Student: What chemical problem does this site pose? The target is a MOSC domain-containing protein from Bacteroidota, and the binder is an 84-residue minibinder.

Target sequence: MSAVYSVKEIYIYPIKSLAGISCQNALAEEMGFENDRRWMLIDAEDQMITQREHRIMSQFYPQISDGKISITFQDQKHEFSIEEHLENSIAVNVWDDKSEVIEVNKSTSKWFSQHLGFECKLVKIIKNGDRKHESSKLKETFNVSLADGYPYLMIGSQSLDFLNEKLTDKITVLRFRPNIVISSQSPHEEDDFTTFKIGEVQFKNIKPCGRCIMVNNDPDNGKLKKEPLKTLSKYRNVNNSVLFGTNIVSLNSGIINVGDEIVI

Starting binder: MEKKERFFYLNFIIEEDDDDIDLDGLKEMFKGIVPREFKGELFYFDGFLHGRILIKVDEDEDDDEVHKEIVKEMKKALEEYKKR

This is the structural model for those sequences.
């Protein structure tokens, strides 16, 4: 009997730096899951805003229902249609990569500006090749959405369990903002996956994910803590990169479900 | 033979006790040492110097070797900064 791995949890993060959504299924696409990182906030100078500068962004909770995204912040709600956008495009930089985006609508931008305390706009990515990424290990070009570098992050459940055994205050996987959590058999074995299938979708492992300070941002309150990065740095520091989880890409489109078997 | 270039994102951390580092000065020293075009940020938090950079590399360069090179050069820059 071969070893069995399965999908334990699925998450999307429709608006960059805002809270995530737990899903029972998701459509895998080249740029990441459907609706994953398709929106972001930009400031008055058309520069990307992230929770690195504004940790309170993690306290905005999106939900998707009936073709709409609703955002909850401190008992206040706002919603907009997934398909909704204005007409004029804006060129923005995600690092040195240029992306073309369109503001969703003025009322949504005003709502975020009011709650964040400065002028900003909610923008949506225009599909088809806005960003590309290459890896020496794969010798392939692939498209990414507004995510930082790679379309999917996968974490094994035993990697989190092992980390939590070392922490005074236990954390959830949401500190790492994964797209896929798999039931695993030993810590960090997901680093060594090569190609695998979930349902009809073939995935390719690109490389372990180097983590930054944002894993210390507590998603429950938006406060910057000292863990887990300090503890991880003691046993996951490889060439001054603290590794947790692995970056993967999909080679085709399809729906994956919580409970799906992972075939290696 | 036409050489193609690509972008490579990398993050690094370096243990560092000094929380008063002039990050802009260090970044300028790093620019003077590294033989590569790059953009990015340095920042400090709770005993670590952090770097997140985008660097242009040749298509055939190995990501892991470039990473090691960048970290080595950043450590050199940090050593030079501390001599001042």
């Amino acid at each position: 009997m071969s070893a069995v791995y399965s999908v334990k949890e699925i998450y999307i993060y429709p608006i960059k730096s805002l809270a995530g959504i737990s899903c029972q299924n998701a459509l895998a696409e080249e740029m990441g899951f459907e609706n994953d990182r398709r929106w972001m906030l930009i400031d008055a100078e058309d520069q990307m805003i992230t929770q690195r500068e504004h940790r309170i962004m993690s306290q905005f909770y999106p939900q998707i229902s009936d073709g709409k995204i609703s955002i909850t912040f401190q008992d206040q709600k706002h919603e907009f249609s997934i398909e909704e956008h204005l007409e004029n495009s804006i060129a923005v930089n995600v690092w040195d990569d240029k992306s073309e985006v369109i503001e969703v609508n003025k009322s949504t931008s005003k709502w975020f500006s009011q709650h964040l305390g400065f002028e900003c706009k909610l923008v949506k990515i225009i599909k088809n090749g806005d960003r590309k990424h290459e890896s020496s290990k794969l010798k392939e070009t692939f498209n990414v959405s507004l995510a930082d570098g790679y379309p999917y992050l996968m974490i094994g459940s035993q990697s989190l369990d092992f980390l939590n055994e070392k922490l005074t205050d236990k954390i959830t996987v949401l500190r790492f903002r994964p797209n896929i959590v798999i039931s695993s058999q030993s810590p960090h074995e997901e680093d060594d996956f090569t190609t695998f299938k979930i349902g009809e979708v073939q995935f390719k492992n690109i490389k372990p994910c180097g983590r930054c300070i944002m894993v210390n941002n507590d998603p429950d309150n938006g406060k910057l803590k000292k863990e887990p990065l300090k503890t991880l740095s003691k046993y996951r520091n490889v060439n001054n990169s603290v590794l947790f989880g692995t970056n993967i890409v999909s080679l085709n489109s399809g729906i994956i479900n919580v409970g799906d078997e992972i075939v290696i | 033979m036409e050489k193609k270039e690509r972008f490579f994102y990398l993050n690094f951390i370096i243990e560092e006790d000094d929380d008063d580092i002039d990050l802009d000065g260090l970044k300028e020293m790093f620019k003077g040492i590294v033989p590569r075009e790059f953009k990015g940020e340095l920042f400090y938090f709770d005993g670590f110097l952090h770097g997140r950079i985008l660097i242009k590399v040749d298509e055939d360069e190995d990501d892991d070797e470039v990473h090691k090179e960048i970290v080595k050069e950043m450590k050199k820059a940090l050593e030079e900064y501390k001599k001042r």

Tutor: The site mixes exposed nonpolar side chains with polar loops and charges of both signs. A binder must cover the greasy patches without stranding polar groups away from water. All structures here are computed, and the outcomes reflect predictions rather than measured affinities.

Student: The first trial changes tyrosine 9 to valine, asparagine 11 to threonine, isoleucine 13 to phenylalanine and aspartate 64 to glutamate. On the target, Tyr9 contacts Trp95, His133 and Arg131, Asn11 grazes Gly210, Ile13 meets Val242 and hydrogen-bonds to Asn240 through its backbone, and Asp64 pairs with Lys137. What happens?

Tutor: The variant scores below the start. Phe13 keeps the backbone bonds and adds the target's Leu229 and Ser233, while Thr11 settles against its Gly210. Losing the tyrosine's contacts and the salt bridge may outweigh those gains.

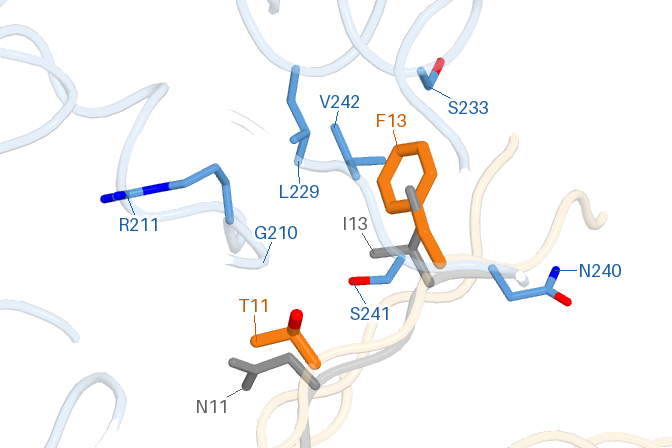
Isoleucine 13 to phenylalanine and asparagine 11 to threonine near target Gly210, Asn240 and Val242, with old side chains gray, new ones orange and target residues blue. Each close-up shows one of several predicted models, with close polar atoms joined by dashes; only those that persist from model to model count as bonds in the text.

Student: What about phenylalanine 45 to leucine with phenylalanine 48 to asparagine? The first ring rests on the target's Ile213 and Leu224, the second on its Lys230 and Ser233.

Tutor: That is predicted to weaken binding greatly. The binder sits differently, with Leu45 against target Asn237 and Asn48 lacking a steady partner. Removing both rings probably takes away a nonpolar anchor.

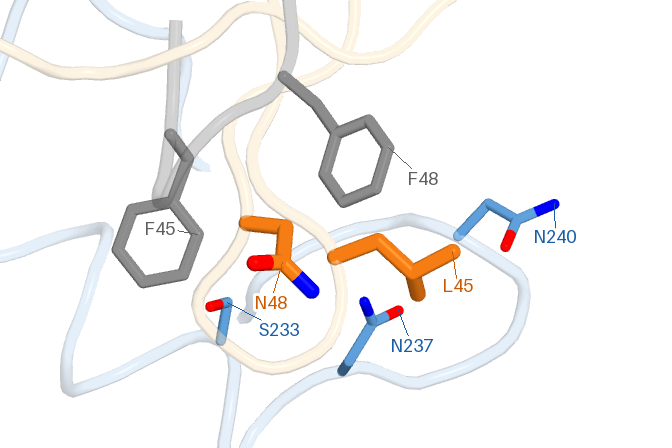
Phenylalanine 45 to leucine and phenylalanine 48 to asparagine, with target Ser233, Asn237 and Asn240.

Student: And asparagine 11 to arginine with isoleucine 13 to tyrosine? Asn11 only skims the target, while Ile13 lies against its Asn240 and Val242.

Tutor: The pair scores far below the start, and no reliable pose emerges. Two large polar side chains may crowd this strand's approach.

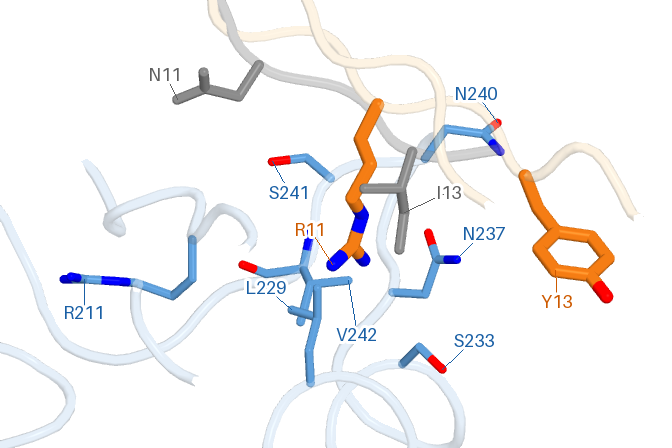
Asparagine 11 to arginine and isoleucine 13 to tyrosine, with target Arg211, Asn240 and Val242.

Student: Next come phenylalanine 43 to tryptophan and valine 71 to glutamine. The old residues touch the target's Ile213 and Asn240, respectively.

Tutor: Together they are predicted to be very damaging. The binder's placement becomes uncertain, so contacts offer no explanation, though both larger side chains might lack room.

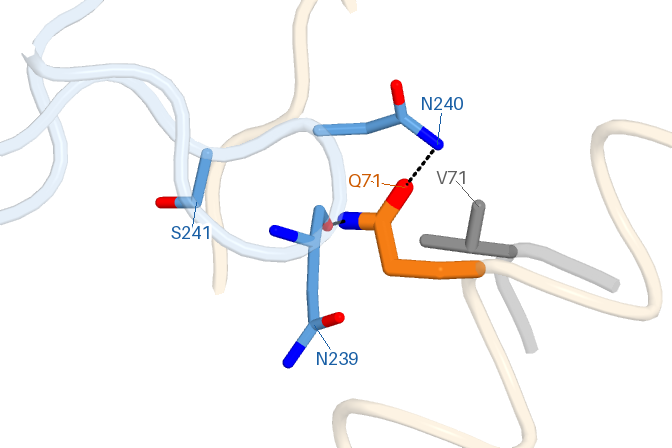
Valine 71 to glutamine beside target Asn239, Asn240 and Ser241.

Student: Suppose we change tyrosine 9 to histidine and valine 71 to alanine, residues that meet the target's Trp95 and Asn240?

Tutor: These are predicted to be tolerated, without improving on the start. His9 has no lasting contact, Ala71 touches target Asn239, and binder Asn11 engages target Cys212 and Ser241. Tyr9 appears dispensable here, so its loss alone may not explain the first trial.

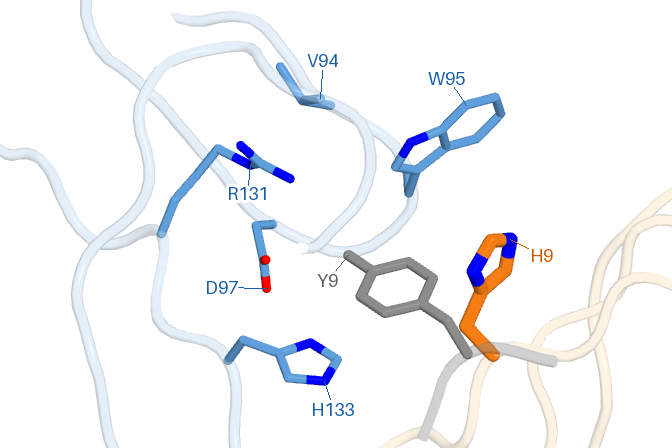
Tyrosine 9 to histidine near target Trp95, Arg131 and His133.

Student: How about isoleucine 13 to valine, glycine 40 to isoleucine, glutamate 59 to tryptophan and glutamate 61 to proline? Ile13 holds target Asn240 and Val242; the others merely brush its Trp95, Lys139 and Ser136.

Tutor: The set is predicted to diminish binding. The binder docks differently, and none of the four new residues keeps steady contact. Losing the backbone pairing at position 13 may matter, but no single substitution can be blamed.

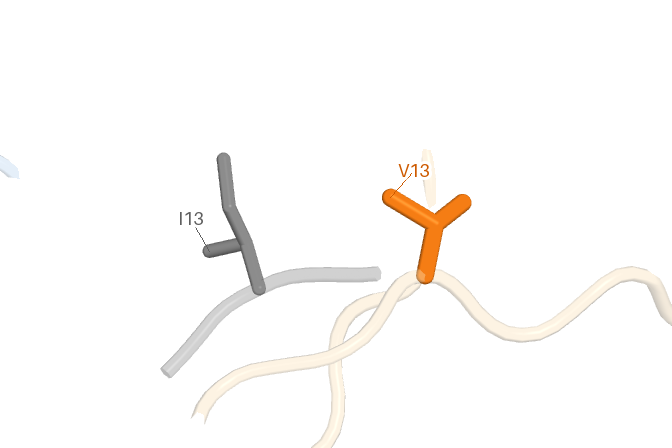
Isoleucine 13 to valine, with no target residue close enough to draw.

Student: What of phenylalanine 12 to tyrosine with leucine 54 to aspartate? Phe12 leans on target Asn240, and Leu54 on target Trp95 and Asp96.

Tutor: This scores far below the start and yields no dependable pose. Plausibly, the new carboxylate repels the target's Asp96 and makes a poor neighbour for its tryptophan.

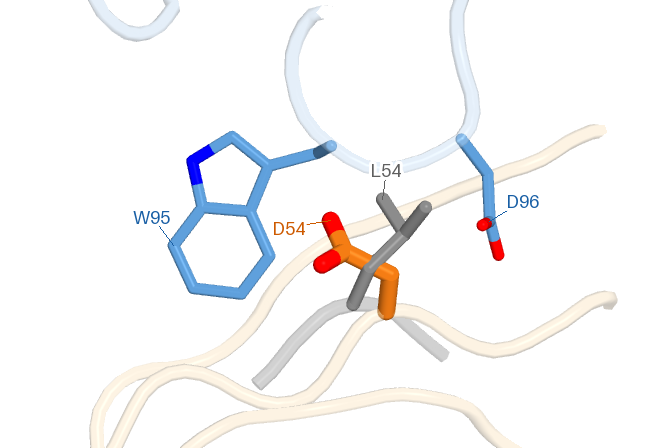
Leucine 54 to aspartate beside target Trp95 and Asp96.

Student: And leucine 54 to tyrosine, at that same spot, with isoleucine 14 to valine? Ile14 scarcely reaches target Asn240.

Tutor: The combination is predicted to be harmful. Both new residues keep their predecessors' partners, so the contacts leave the decline unexplained.

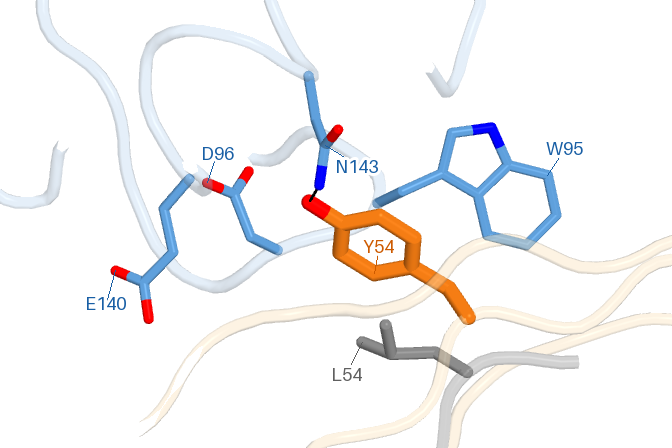
Leucine 54 to tyrosine near target Trp95 and Asp96.

Student: Now take glutamate 5 to lysine and phenylalanine 7 to serine. Glu5 has no steady partner, and Phe7 grazes the target's Asp97 and Glu134.

Tutor: This is predicted to boost binding and becomes the running best, so both substitutions carry forward. Lys5 makes no steady contact, Ser7 just brushes target Asp96, and binder Asp63 loses a hydrogen bond to target Ser136. Those contacts don't explain the gain, though a less negative binder might suit the nearby acidic residues.

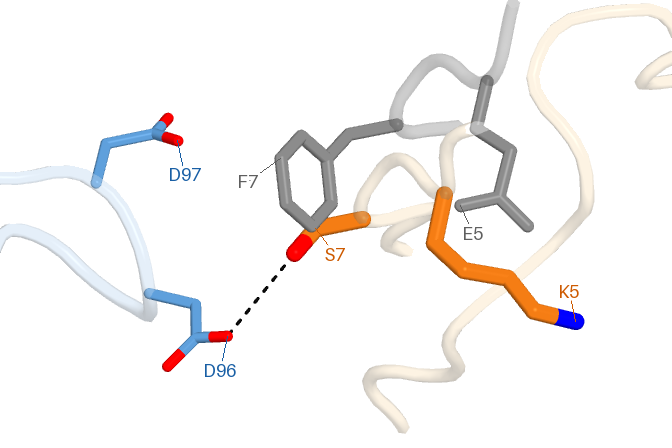
Phenylalanine 7 to serine and glutamate 5 to lysine, with target Asp96 and Asp97.

Student: From there, what about tyrosine 9 to methionine and aspartate 46 to tryptophan? Tyr9 rests on target Trp95, and Asp46 forms salt bridges with target Lys226 and Lys230.

Tutor: The result scores far below the running best. Met9 still touches the tryptophan, and Trp46 lies against target Lys225 and Lys226. The likeliest cost is the loss of both salt bridges, since an indole cannot balance lysine charges.

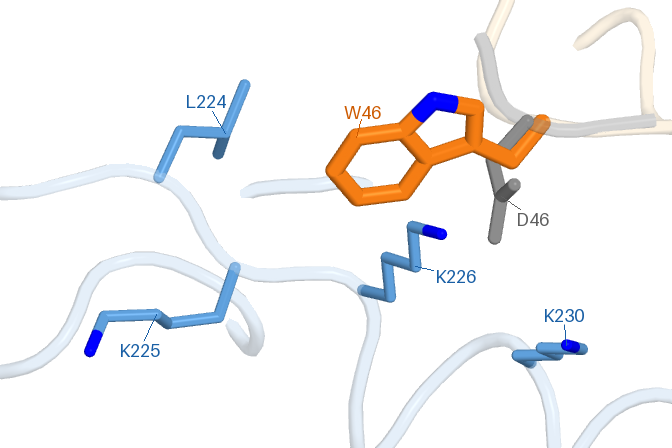
Aspartate 46 to tryptophan among target Lys225, Lys226 and Lys230.

Student: Consider isoleucine 13 to serine, histidine 50 to tryptophan, glutamate 61 to asparagine and histidine 67 to glutamine. On the target, Ile13 covers Val242, His50 meets Ile213, Glu61 skims Ser136, and His67 contacts Asn239.

Tutor: They are predicted to weaken binding sharply. Ser13 keeps its backbone bonds and adds a hydrogen bond to target Asn237, but leaves Val242 to binder Trp50, which abandons Ile213. Gln67 still bonds to target Asn239. Backbone pairing apparently cannot suffice when the surrounding nonpolar packing is disturbed.

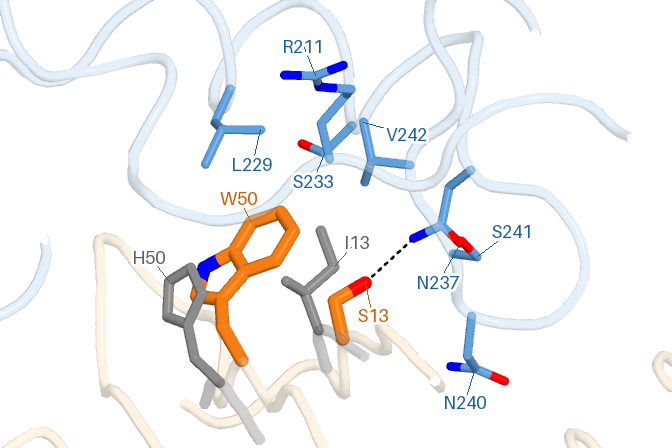
Isoleucine 13 to serine and histidine 50 to tryptophan near target Leu229, Asn237 and Val242.

Student: What if tyrosine 9 to arginine accompanies phenylalanine 45 to leucine? The rings currently lie on target Trp95 and on target Ile213 and Leu224, respectively.

Tutor: That is predicted to be harmless, and the running best stands. Arg9 forms a salt bridge with target Asp148, and Leu45 moves to its Lys226, Leu229 and Lys230. Binder Asp46 loses its bridge to Lys226, so gains and losses may cancel. Since leucine is acceptable here, the second trial's drop may owe more to replacing Phe48.

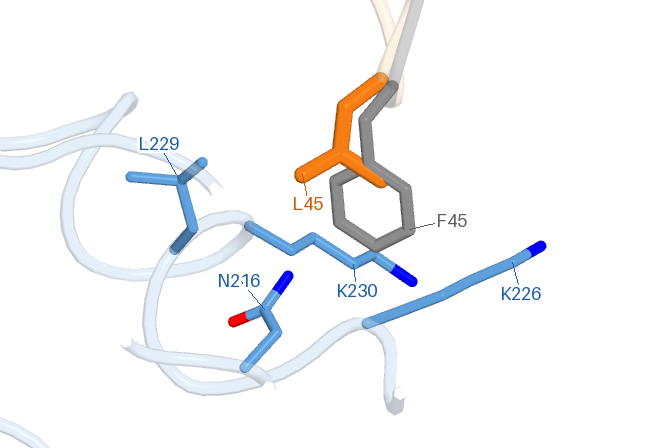
Phenylalanine 45 to leucine near target Lys226, Leu229 and Lys230.

Student: And phenylalanine 45 to tryptophan with asparagine 11 to leucine? Phe45 covers target Ile213 and Leu224, while Asn11 lightly touches target Gly210 and Cys212.

Tutor: The variant scores below the running best. Trp45 keeps both partners and hydrogen-bonds to the backbone of target Lys225, while Leu11 meets its Cys212. These added contacts give no clear reason for the setback.

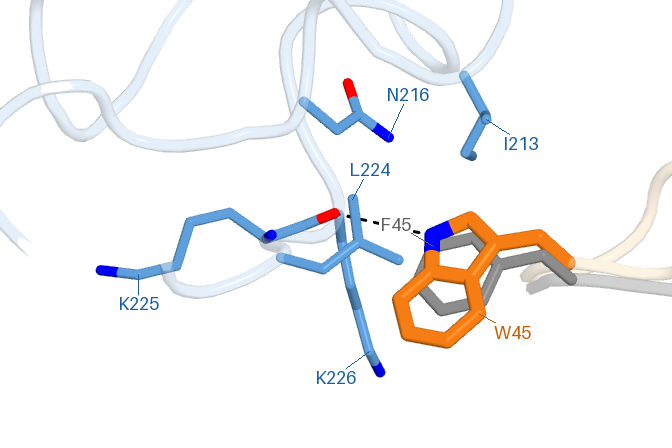
Phenylalanine 45 to tryptophan beside target Ile213, Leu224 and Lys225.

Student: How do arginine 52 to glutamate and leucine 54 to alanine fare? Both old residues touch target Trp95, Leu54 also meets its Asp96, and the binder's Arg52 faces the target's own Arg52.

Tutor: They score about level with the running best, which stays. Glu52 turns the repulsion into a salt bridge, and both new residues touch the tryptophan. Reduced packing from the smaller Ala54 may offset the better charge match.

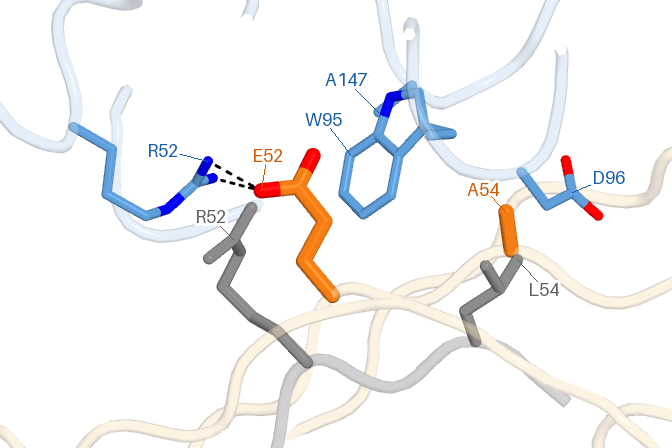
Arginine 52 to glutamate and leucine 54 to alanine near target Arg52, Trp95 and Asp96.

Student: What about isoleucine 13 to lysine with leucine 54 to methionine? The old residues sit against target Val242 and Trp95, respectively.

Tutor: The pair is predicted to be highly damaging, with no trustworthy pose. Burying a charge near the target's Val242 and Leu229 would be costly, though the methionine may contribute.

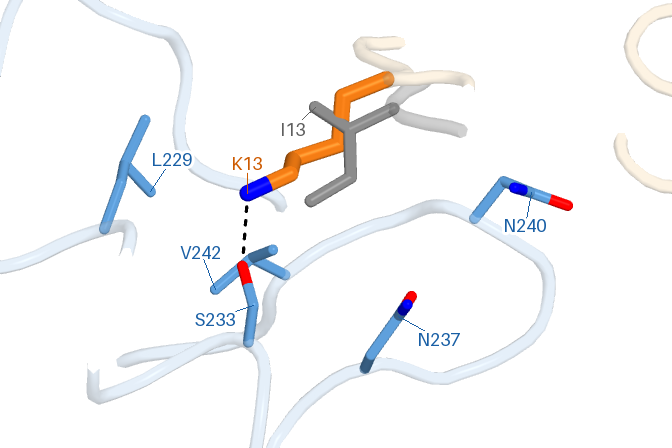
Isoleucine 13 to lysine near target Leu229, Asn240 and Val242.

Student: Take serine 7 to leucine, asparagine 11 to tryptophan, phenylalanine 45 to histidine and arginine 52 to threonine. On the target, Ser7 grazes Asp96, Asn11 skims Gly210 and Cys212, Phe45 covers Ile213 and Leu224, and the arginine meets Arg52 and Trp95.

Tutor: This is predicted to strengthen binding and becomes the running best. The pose shifts, and Leu7 nestles against the target's Val94, Trp95, Asp97 and Val144. Trp11 lies along target Gly210, Arg211 and Cys212, hydrogen-bonding to the backbone of the first two. His45 keeps the old ring's partners, while Thr52 makes no steady contact, removing the repulsion. Binder Asp64 also pairs with target Lys207. Broader packing and better charge matching probably help, but no substitution is isolated.

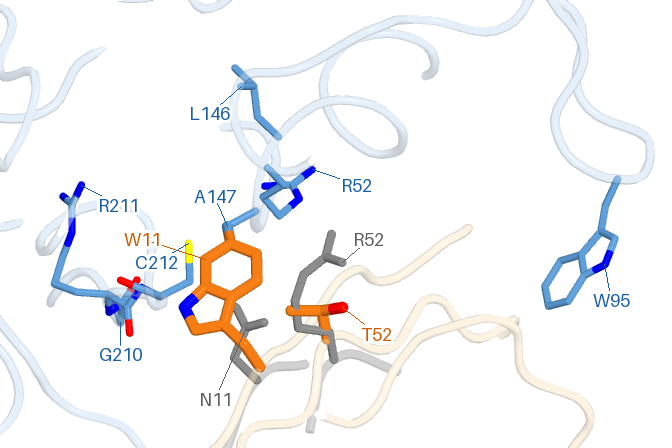
Asparagine 11 to tryptophan and arginine 52 to threonine, with target Arg52, Gly210, Arg211 and Cys212.

Student: Which design is best overall?

Tutor: That one, carrying Lys5, Leu7, Trp11, His45 and Thr52. It scores far above the start, and its interface is confidently predicted.

Final binder: MEKKKRLFYLWFIIEEDDDDIDLDGLKEMFKGIVPREFKGELFYHDGFLHGTILIKVDEDEDDDEVHKEIVKEMKKALEEYKKR

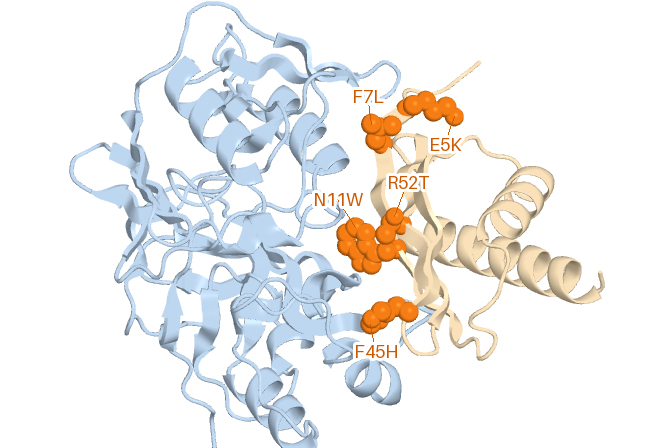
The whole final complex, with the target pale blue, the binder pale orange and side chains that differ from the start as orange spheres.

Student: So what does this target want from a binder?

Tutor: The predictions favor a binder strand paired with target Asn240, with Ile13 covering Val242; every variant replacing that isoleucine scores lower, though always alongside other substitutions. On the same strand, they favor nonpolar Leu7 by target Val94 and Trp95, and Trp11, which both packs and hydrogen-bonds along the target's Gly210 to Cys212.

The binder's Phe43, His45 and His50 supply rings around target Ile213, and its Phe48 covers target Lys230 and Ser233. Acidic side chains suit binder position 46, facing target Lys226 and Lys230, and positions 63 and 64, facing target Lys207. Binder positions 9 and 45 allow some variety.

As far as these combined substitutions show, the predictions argue against polar or charged residues at binder position 13, an acid at 54, extra bulk at 43 or 50, and giving up Asp46 or Phe48. Extra contacts alone do not guarantee a better predicted interface.